# Reshaping a minibinder against a Dyadobacter DUF4440 protein

Let's begin with the surface our binder covers: an exposed strand and a neighbouring helix on a DUF4440 domain-containing protein from Dyadobacter. The binder is a minibinder of 92 residues. Every structure and effect on binding here comes from computation, with nothing measured.

The target: MKSKINGIPMKKIVLFSFLTFCSFCSYAQASFSRPQDATECSNTFFKAMLDEDTNMLNDILSDDFSIVSFDGQQVDREMLTQGVAQGYITVDSGMISSTRTKNYGDVGVITGTWNVRGKIENNSFQNAVTYTVVSVKKGGSWKISTVQLTPVR

The starting binder: SYKTVTLDLDDLEDFYETLKDELDVEDVDEIRALFNGEEILGMNLYEFDDDYYLDITAGDKSVTIDIGADEADSEYDEDENTLTITFKPKEN

Backbone model:
């Protein structure tokens, strides 16, 4: 088994590192590389939420991104990224499970379960939600177009 | 030929033993040292480029583990705070 430590990939490098090194010189293992498929793009969104990493969100959210929260509110790209940046929305823990991906070339639809704890406006929440993520590849980059969260139970 | 492994996020010694003994993670001692007794805050099993990976976050540190599987899925039990991974190991 291989692992990555402290956000730096320690995965077996044969496959991935060769791709990241192909540009023109030995380029170091990045702590973040652009998502290479729809599933990785979805995972990056949930990781960015857990880490409160607005730079990562800005890299992977489409310009017209929206998320429908578990209370039915639609939140656009700017509201989500500013909410995270200013601590208005925090994710304290998050477990992803039961992930399924449907690939349609340049579009991926990813579903799964997210068990999440966090705060909104200093009000704690703990929810099990199912999610649907729509990822779209444009210009060689995977971006997230839409996230739908649905309460479980 | 499927293997089932359950990770207990509330019992860190069992968690690390399970990574070592049932998921064959060779660098568990390094992971344990990095996480330094912190609570497990994030788990995500996912597929990338025909391989399966497990992301683990504890405190402000994260690792990613290559599961070495041809097929894998996971289920989280919120009441038990466990992640169960069912996977088909790669041959060799």
């Amino acid at each position: 088994m291989k692992s990555k430590i402290n956000g730096i990939p320690m995965k077996k490098i044969v496959l991935f590192s060769f791709l990241t090194f192909c540009s023109f010189c030995s380029y170091a293992q990045a702590s973040f590389s652009r998502p290479q498929d729809a599933t990785e793009c979805s995972n990056t969104f949930f990781k960015a939420m857990l880490d409160e990493d607005t730079n990562m969100l800005n890299d992977i959210l489409s310009d017209d991104f929206s998320i429908v929260s578990f209370d039915g509110q639609q939140v656009d790209r700017e509201m989500l990224t500013q909410g995270v940046a200013q601590g208005y929305i925090t994710v304290d823990s998050g477990m992803i499970s039961s992930t399924r991906t449907k690939n349609y070339g340049d579009v991926g639809v990813i579903t799964g379960t997210w068990n999440v704890r966090g705060k909104i406006e200093n009000n704690s929440f703990q929810n099990a939600v199912t999610y649907t993520v729509v990822s779209v590849k444009k210009g060689g980059s995977w971006k997230i177009s839409t996230v739908q969260l649905t309460p479980v139970r | 030929s499927y293997k089932t492994v359950t990770l207990d996020l509330d019992d860190l010694e069992d968690f690390y033993e399970t990574l070592k003994d049932e998921l064959d993670v060779e660098d568990v001692d390094e992971i344990r040292a990095l996480f330094n007794g912190e609570e497990i805050l994030g788990m995500n099993l996912y597929e990338f480029d025909d391989d399966y990976y497990l992301d683990i976050t504890a405190g402000d540190k994260s690792v990613t583990i290559d599961i070495g599987a041809d097929e894998a899925d996971s289920e989280y039990d919120e009441d038990e705070n466990t992640l169960t991974i069912t996977f088909k190991p790669k041959e060799n």

At the outset, binder L41 and M43, in strand 2, form backbone hydrogen bonds with the target strand at G94 and I96. Binder strand 5 reaches target S98 and R100. Each round modifies the baseline, our best design so far.

## Round 1: D27T, N44F, D73S and E78H

D27T, N44F, D73S and E78H on the binder: predicted binding is far down against the baseline. In strand 2, F44 trades a hydrogen bond with target N43 for packing against target K47. Binder S73 loses the salt bridge to target R100, H78 loses the hydrogen bond to target Q126, and loop residue T27 has no lasting contact. The lost polar contacts may matter, but we can't single out one substitution. We keep the starting design.

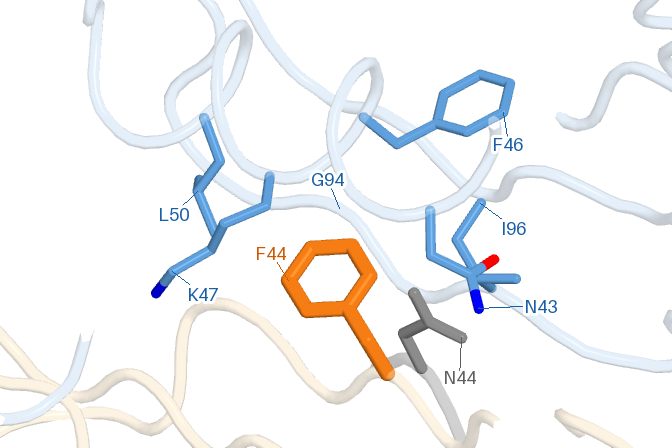
Binder N44F near target N43, K47 and I96, with the old side chain gray, the new one orange and target residues blue. In every panel, a dashed line is a polar contact in that particular model; only those that persist from model to model count as bonds in the text.

## Round 2: N44M

The computed verdict on N44M in the binder: binding improves. Methionine gives up the hydrogen bond to target N43 and lies against both N43 and I96. The binder resettles, and its D55 and T57 gain polar contacts with target K47. A flexible, nonpolar side chain plausibly suits this space between helix and strand. We carry M44 forward.

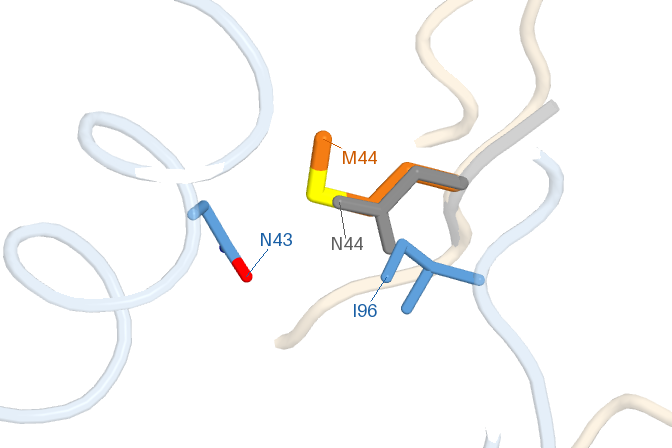
Binder N44M beside target N43 and I96.

## Round 3: M44E

As for M44E, the binder ends up binding far worse in the prediction. Where methionine rested against target N43 and I96, glutamate leaves us without a reliable placement of the binder. The likely problem is the cost of burying a charge beside isoleucine. M44 stays.

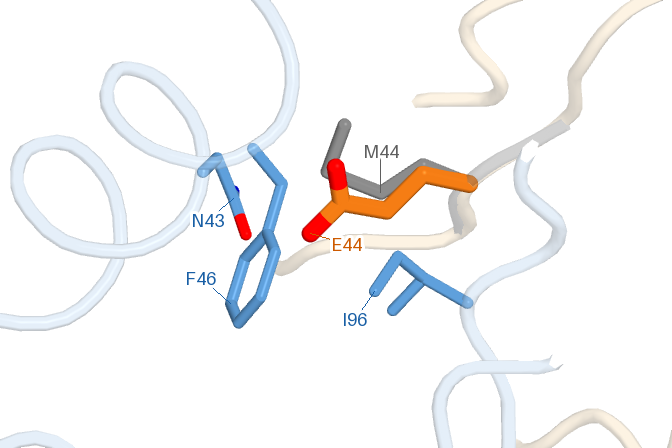
Binder M44E, overlaid on the earlier design's pose, with target N43, F46 and I96.

## Round 4: V63I

Here's the takeaway for V63I: predicted binding holds steady. This strand 4 position has no lasting hold on the target with either side chain, so the extra carbon seems to add little. The baseline stands.

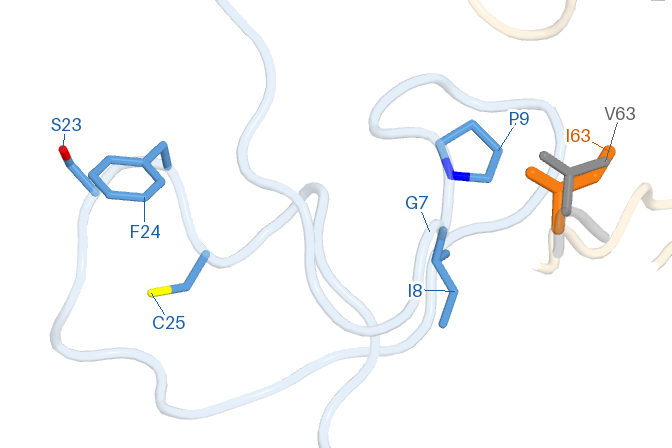
Binder V63I with target residues including I8, P9 and F24.

## Round 5: I65V

The I65V variant of the binder roughly keeps its predicted affinity. Now strand 4 loses a carbon, again at a position that doesn't consistently meet the target. We retain I65.

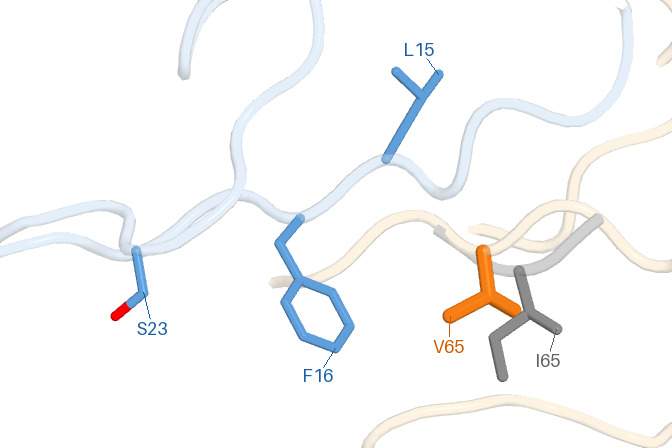
Binder I65V with target L15, F16 and S23.

## Round 6: L41K, G42Q, F48K and E78F

L41K, G42Q, F48K and E78F on the binder: modelled binding is up on the baseline. Follow strand 2 with me. K41 keeps its backbone bond to target G94, while its packing moves from target S93 to L50. Q42 rests against target L50 and G94, which glycine only grazed. K48 replaces aromatic packing with salt bridges to target D37 and E40, a sensible match for an acidic patch.

Over in a binder loop, F78 swaps a hydrogen bond to target Q126 for packing across target N115 to R117, Q126 and N127. We can't divide the credit here, and all four substitutions enter the baseline.

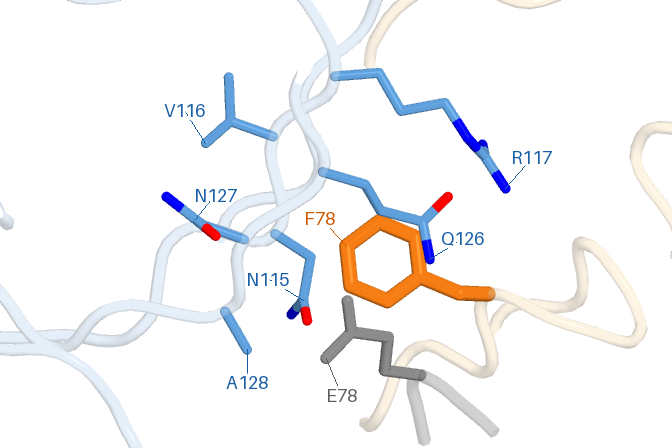
Binder E78F with target N115, V116, R117, Q126, N127 and A128.

## Round 7: Q42I, V63F, G68M and S74T

The verdict on Q42I, V63F, G68M and S74T: predicted binding worsens sharply. Binder I42 adds contact with target F46, and T74 still hydrogen-bonds to target S97, but binder Y76 loses its bond to target R117. Neither F63 nor M68 engages the target. Their bulk might disturb the binder's own fold, though the contacts don't explain so large a drop. We keep none of these.

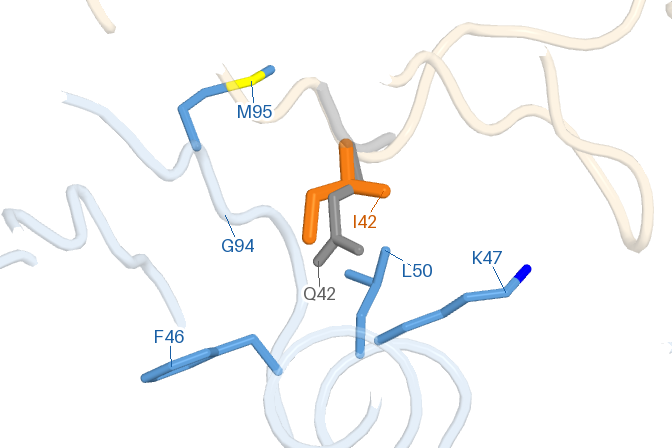
Binder Q42I with target residues including F46, L50 and G94.

## Round 8: D60K, S62T, I65V and D66E

With D60K, S62T, I65V and D66E, the binder is expected to end up binding worse. Yet loop residue K60 gains a hydrogen bond to the backbone of target D51, and T62, in strand 4, bonds to target K47. Binder V65 and E66 make no regular contact. The cause is unclear, but notice that added hydrogen bonds don't guarantee a better design. The baseline is unchanged.

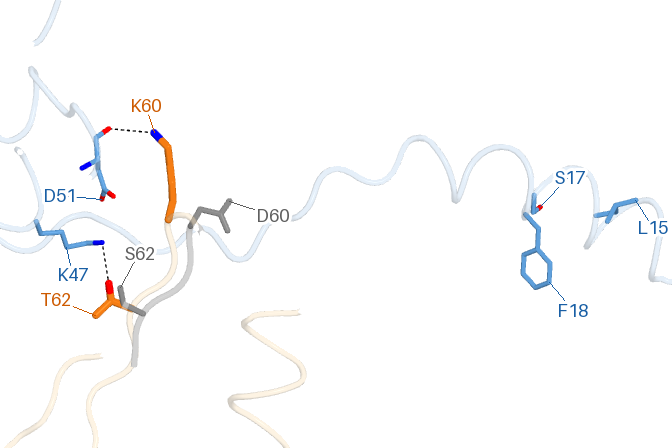
Binder S62T and D60K with target residues including K47 and D51.

## Round 9: L83Y

The takeaway for L83Y: computed binding improves. Leucine, in strand 6, had no stable contact with the target. Tyrosine reaches target I96, packing against it and hydrogen-bonding to its backbone, so the ring and hydroxyl may both help. Binder D73 also regains its salt bridge to target R100, and binder S74 its bonds to target S98, although binder L45 loses its backbone pairing with I96. Y83 joins the baseline.

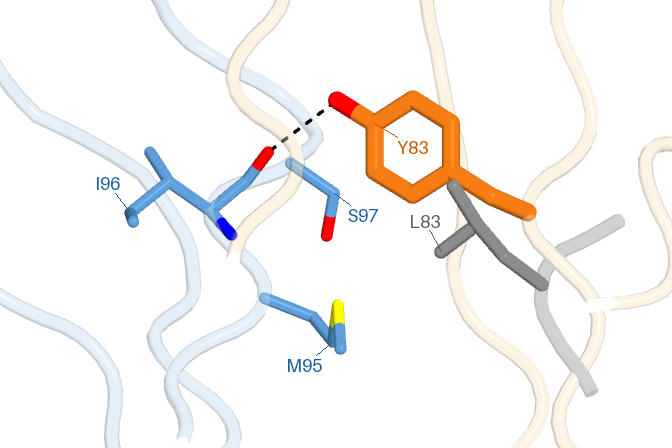
Binder L83Y beside target M95, I96 and S97.

## Round 10: D55E

The D55E variant has about the same modelled affinity. Aspartate in strand 3 forms a salt bridge with target K47, whereas the longer glutamate only brushes it. That suggests the bridge contributes little overall. We stay with D55.

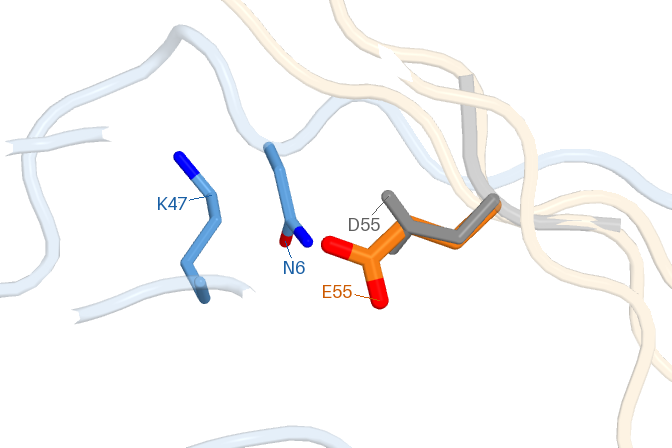
Binder D55E with target N6 and K47.

## Round 11: Y53M

Y53M on the binder: predicted binding is flat against the baseline. Neither side chain at this strand 3 position holds on to the target. The binder shifts and its K48 loses the bridge to target D37, apparently at little net cost. Y53 remains.

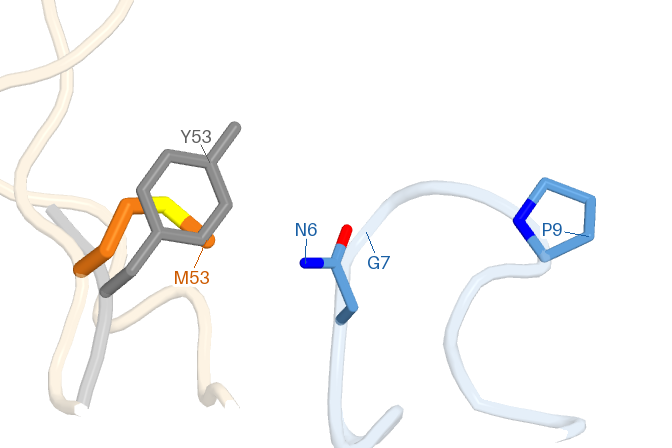
Binder Y53M with target N6, G7 and P9.

## Round 12: Y83S

The computed verdict on Y83S: binding is much worse. Serine only skims target M95 and S97, and tyrosine's contacts with target I96 disappear. As the binder moves, it also loses salt bridges to target E40 and R100. Put leucine, tyrosine and serine side by side, and we can infer that a hydroxyl helps here when a large side chain carries it to the target. We keep Y83.

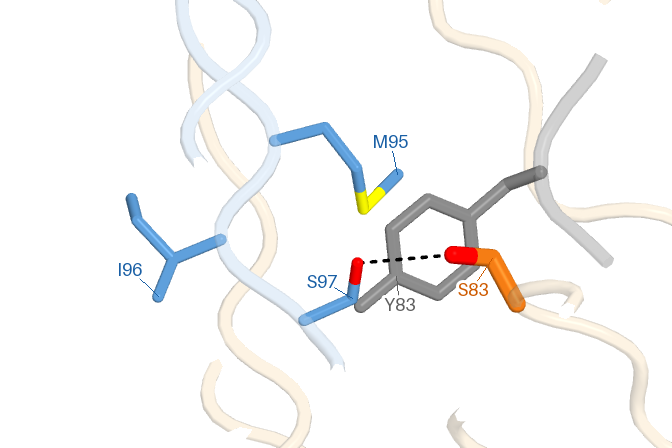
Binder Y83S beside target M95, I96 and S97.

## Round 13: M44V

As for M44V, the binder ends up with far weaker predicted binding. Valine loses the packing against target N43 and I96, and neighbouring binder M43 loses its backbone bond to target G94. So being nonpolar seems insufficient: valine is probably too short, and branches too near the backbone, to fill this space. M44 stays.

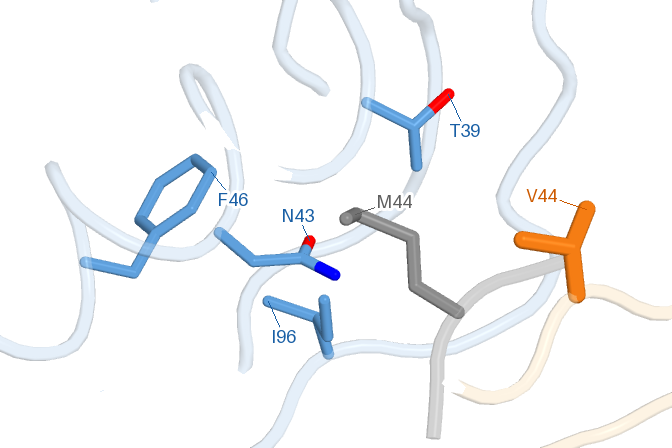
Binder M44V with target T39, N43, F46 and I96.

## Round 14: F78E

Here's the takeaway for F78E: modelled binding holds steady. In this baseline, the loop phenylalanine lies only against target Q126. Glutamate preserves that contact and adds a hydrogen bond. This reverses part of round 6, so the ring looks dispensable, at least in the present design. The baseline retains F78.

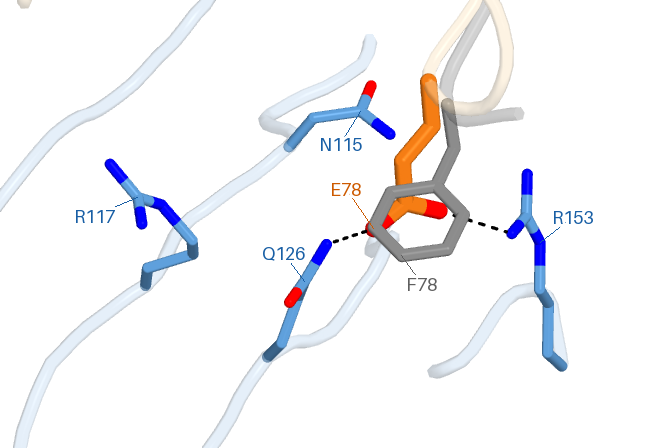
Binder F78E with target N115, R117, Q126 and R153.

## Round 15: L23F

The L23F variant is predicted to keep its affinity. The binder's placement shifts, but this helix 1 position has no persistent target contact before or after. We don't adopt the substitution.

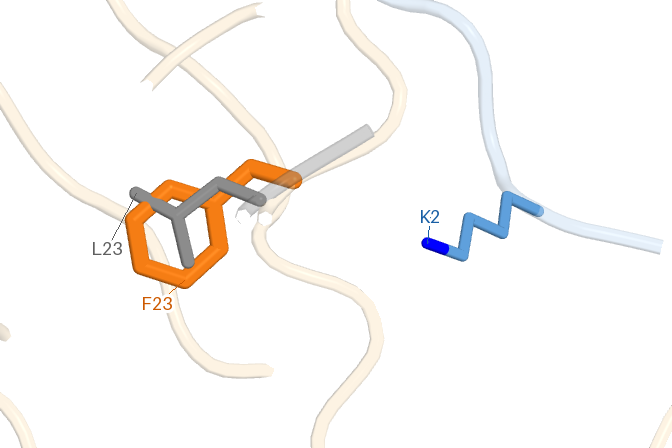
Binder L23F near target K2, with the old binder overlaid on the new pose.

## Round 16: L23I

L23I on the binder: computed binding is level with the baseline. Isoleucine moves the branch point of the same helix 1 side chain, and it too forms no lasting contact with the target. L23 stays.

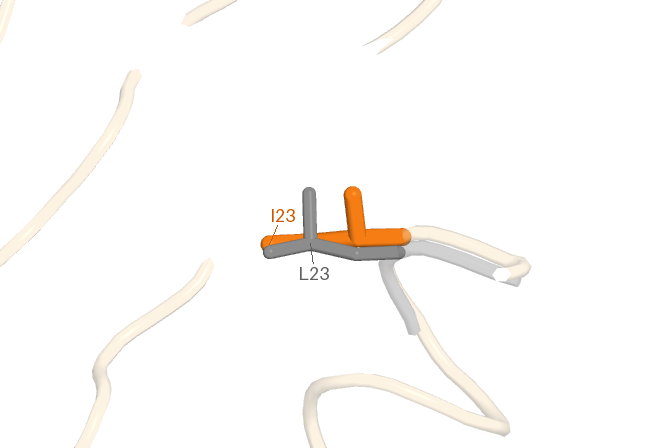
Binder L23I, with no target residue near enough to draw.

## The resulting design

Our best design overall is the baseline from round 9, carrying L41K, G42Q, N44M, F48K, E78F and L83Y. It is predicted to bind far better than the start, and its interface is modelled with confidence.

Its sequence: SYKTVTLDLDDLEDFYETLKDELDVEDVDEIRALFNGEEIKQMMLYEKDDDYYLDITAGDKSVTIDIGADEADSEYDFDENTYTITFKPKEN

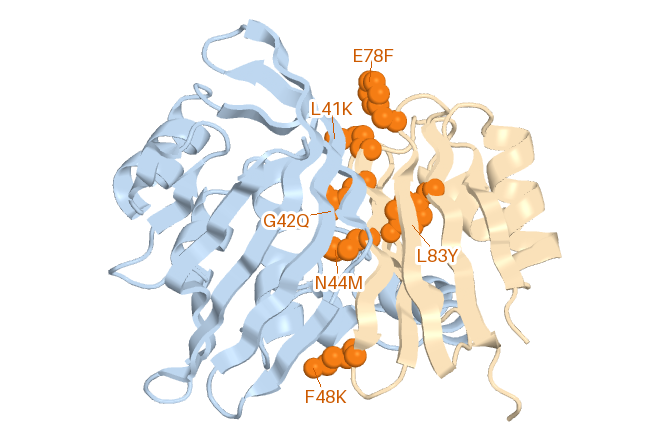
The whole final complex, with the target pale blue, the binder pale orange and side chains that differ from the start as orange spheres.

## What this target wants

The predictions favor backbone pairing from binder positions 41 and 43 to target G94 and I96, and from binder S74 to target S98. The clearest side-chain preferences gather around target I96. Binder position 44 does best with methionine, which is long, flexible and uncharged. Position 83 does best with tyrosine, which both packs and reaches the target backbone.

The favored design also sets binder K41 and Q42 against target L50, binder K48 beside target D37 and E40, and binder D73 opposite target R100, though these were only ever changed in groups. Binder position 78 accepts phenylalanine or glutamate, and 55 accepts either acidic residue. The single substitutions at binder positions 23, 53, 63 and 65 make little difference.

What should you avoid? The predictions argue against a negative charge or a short, branched side chain at binder position 44, and against a small residue at 83.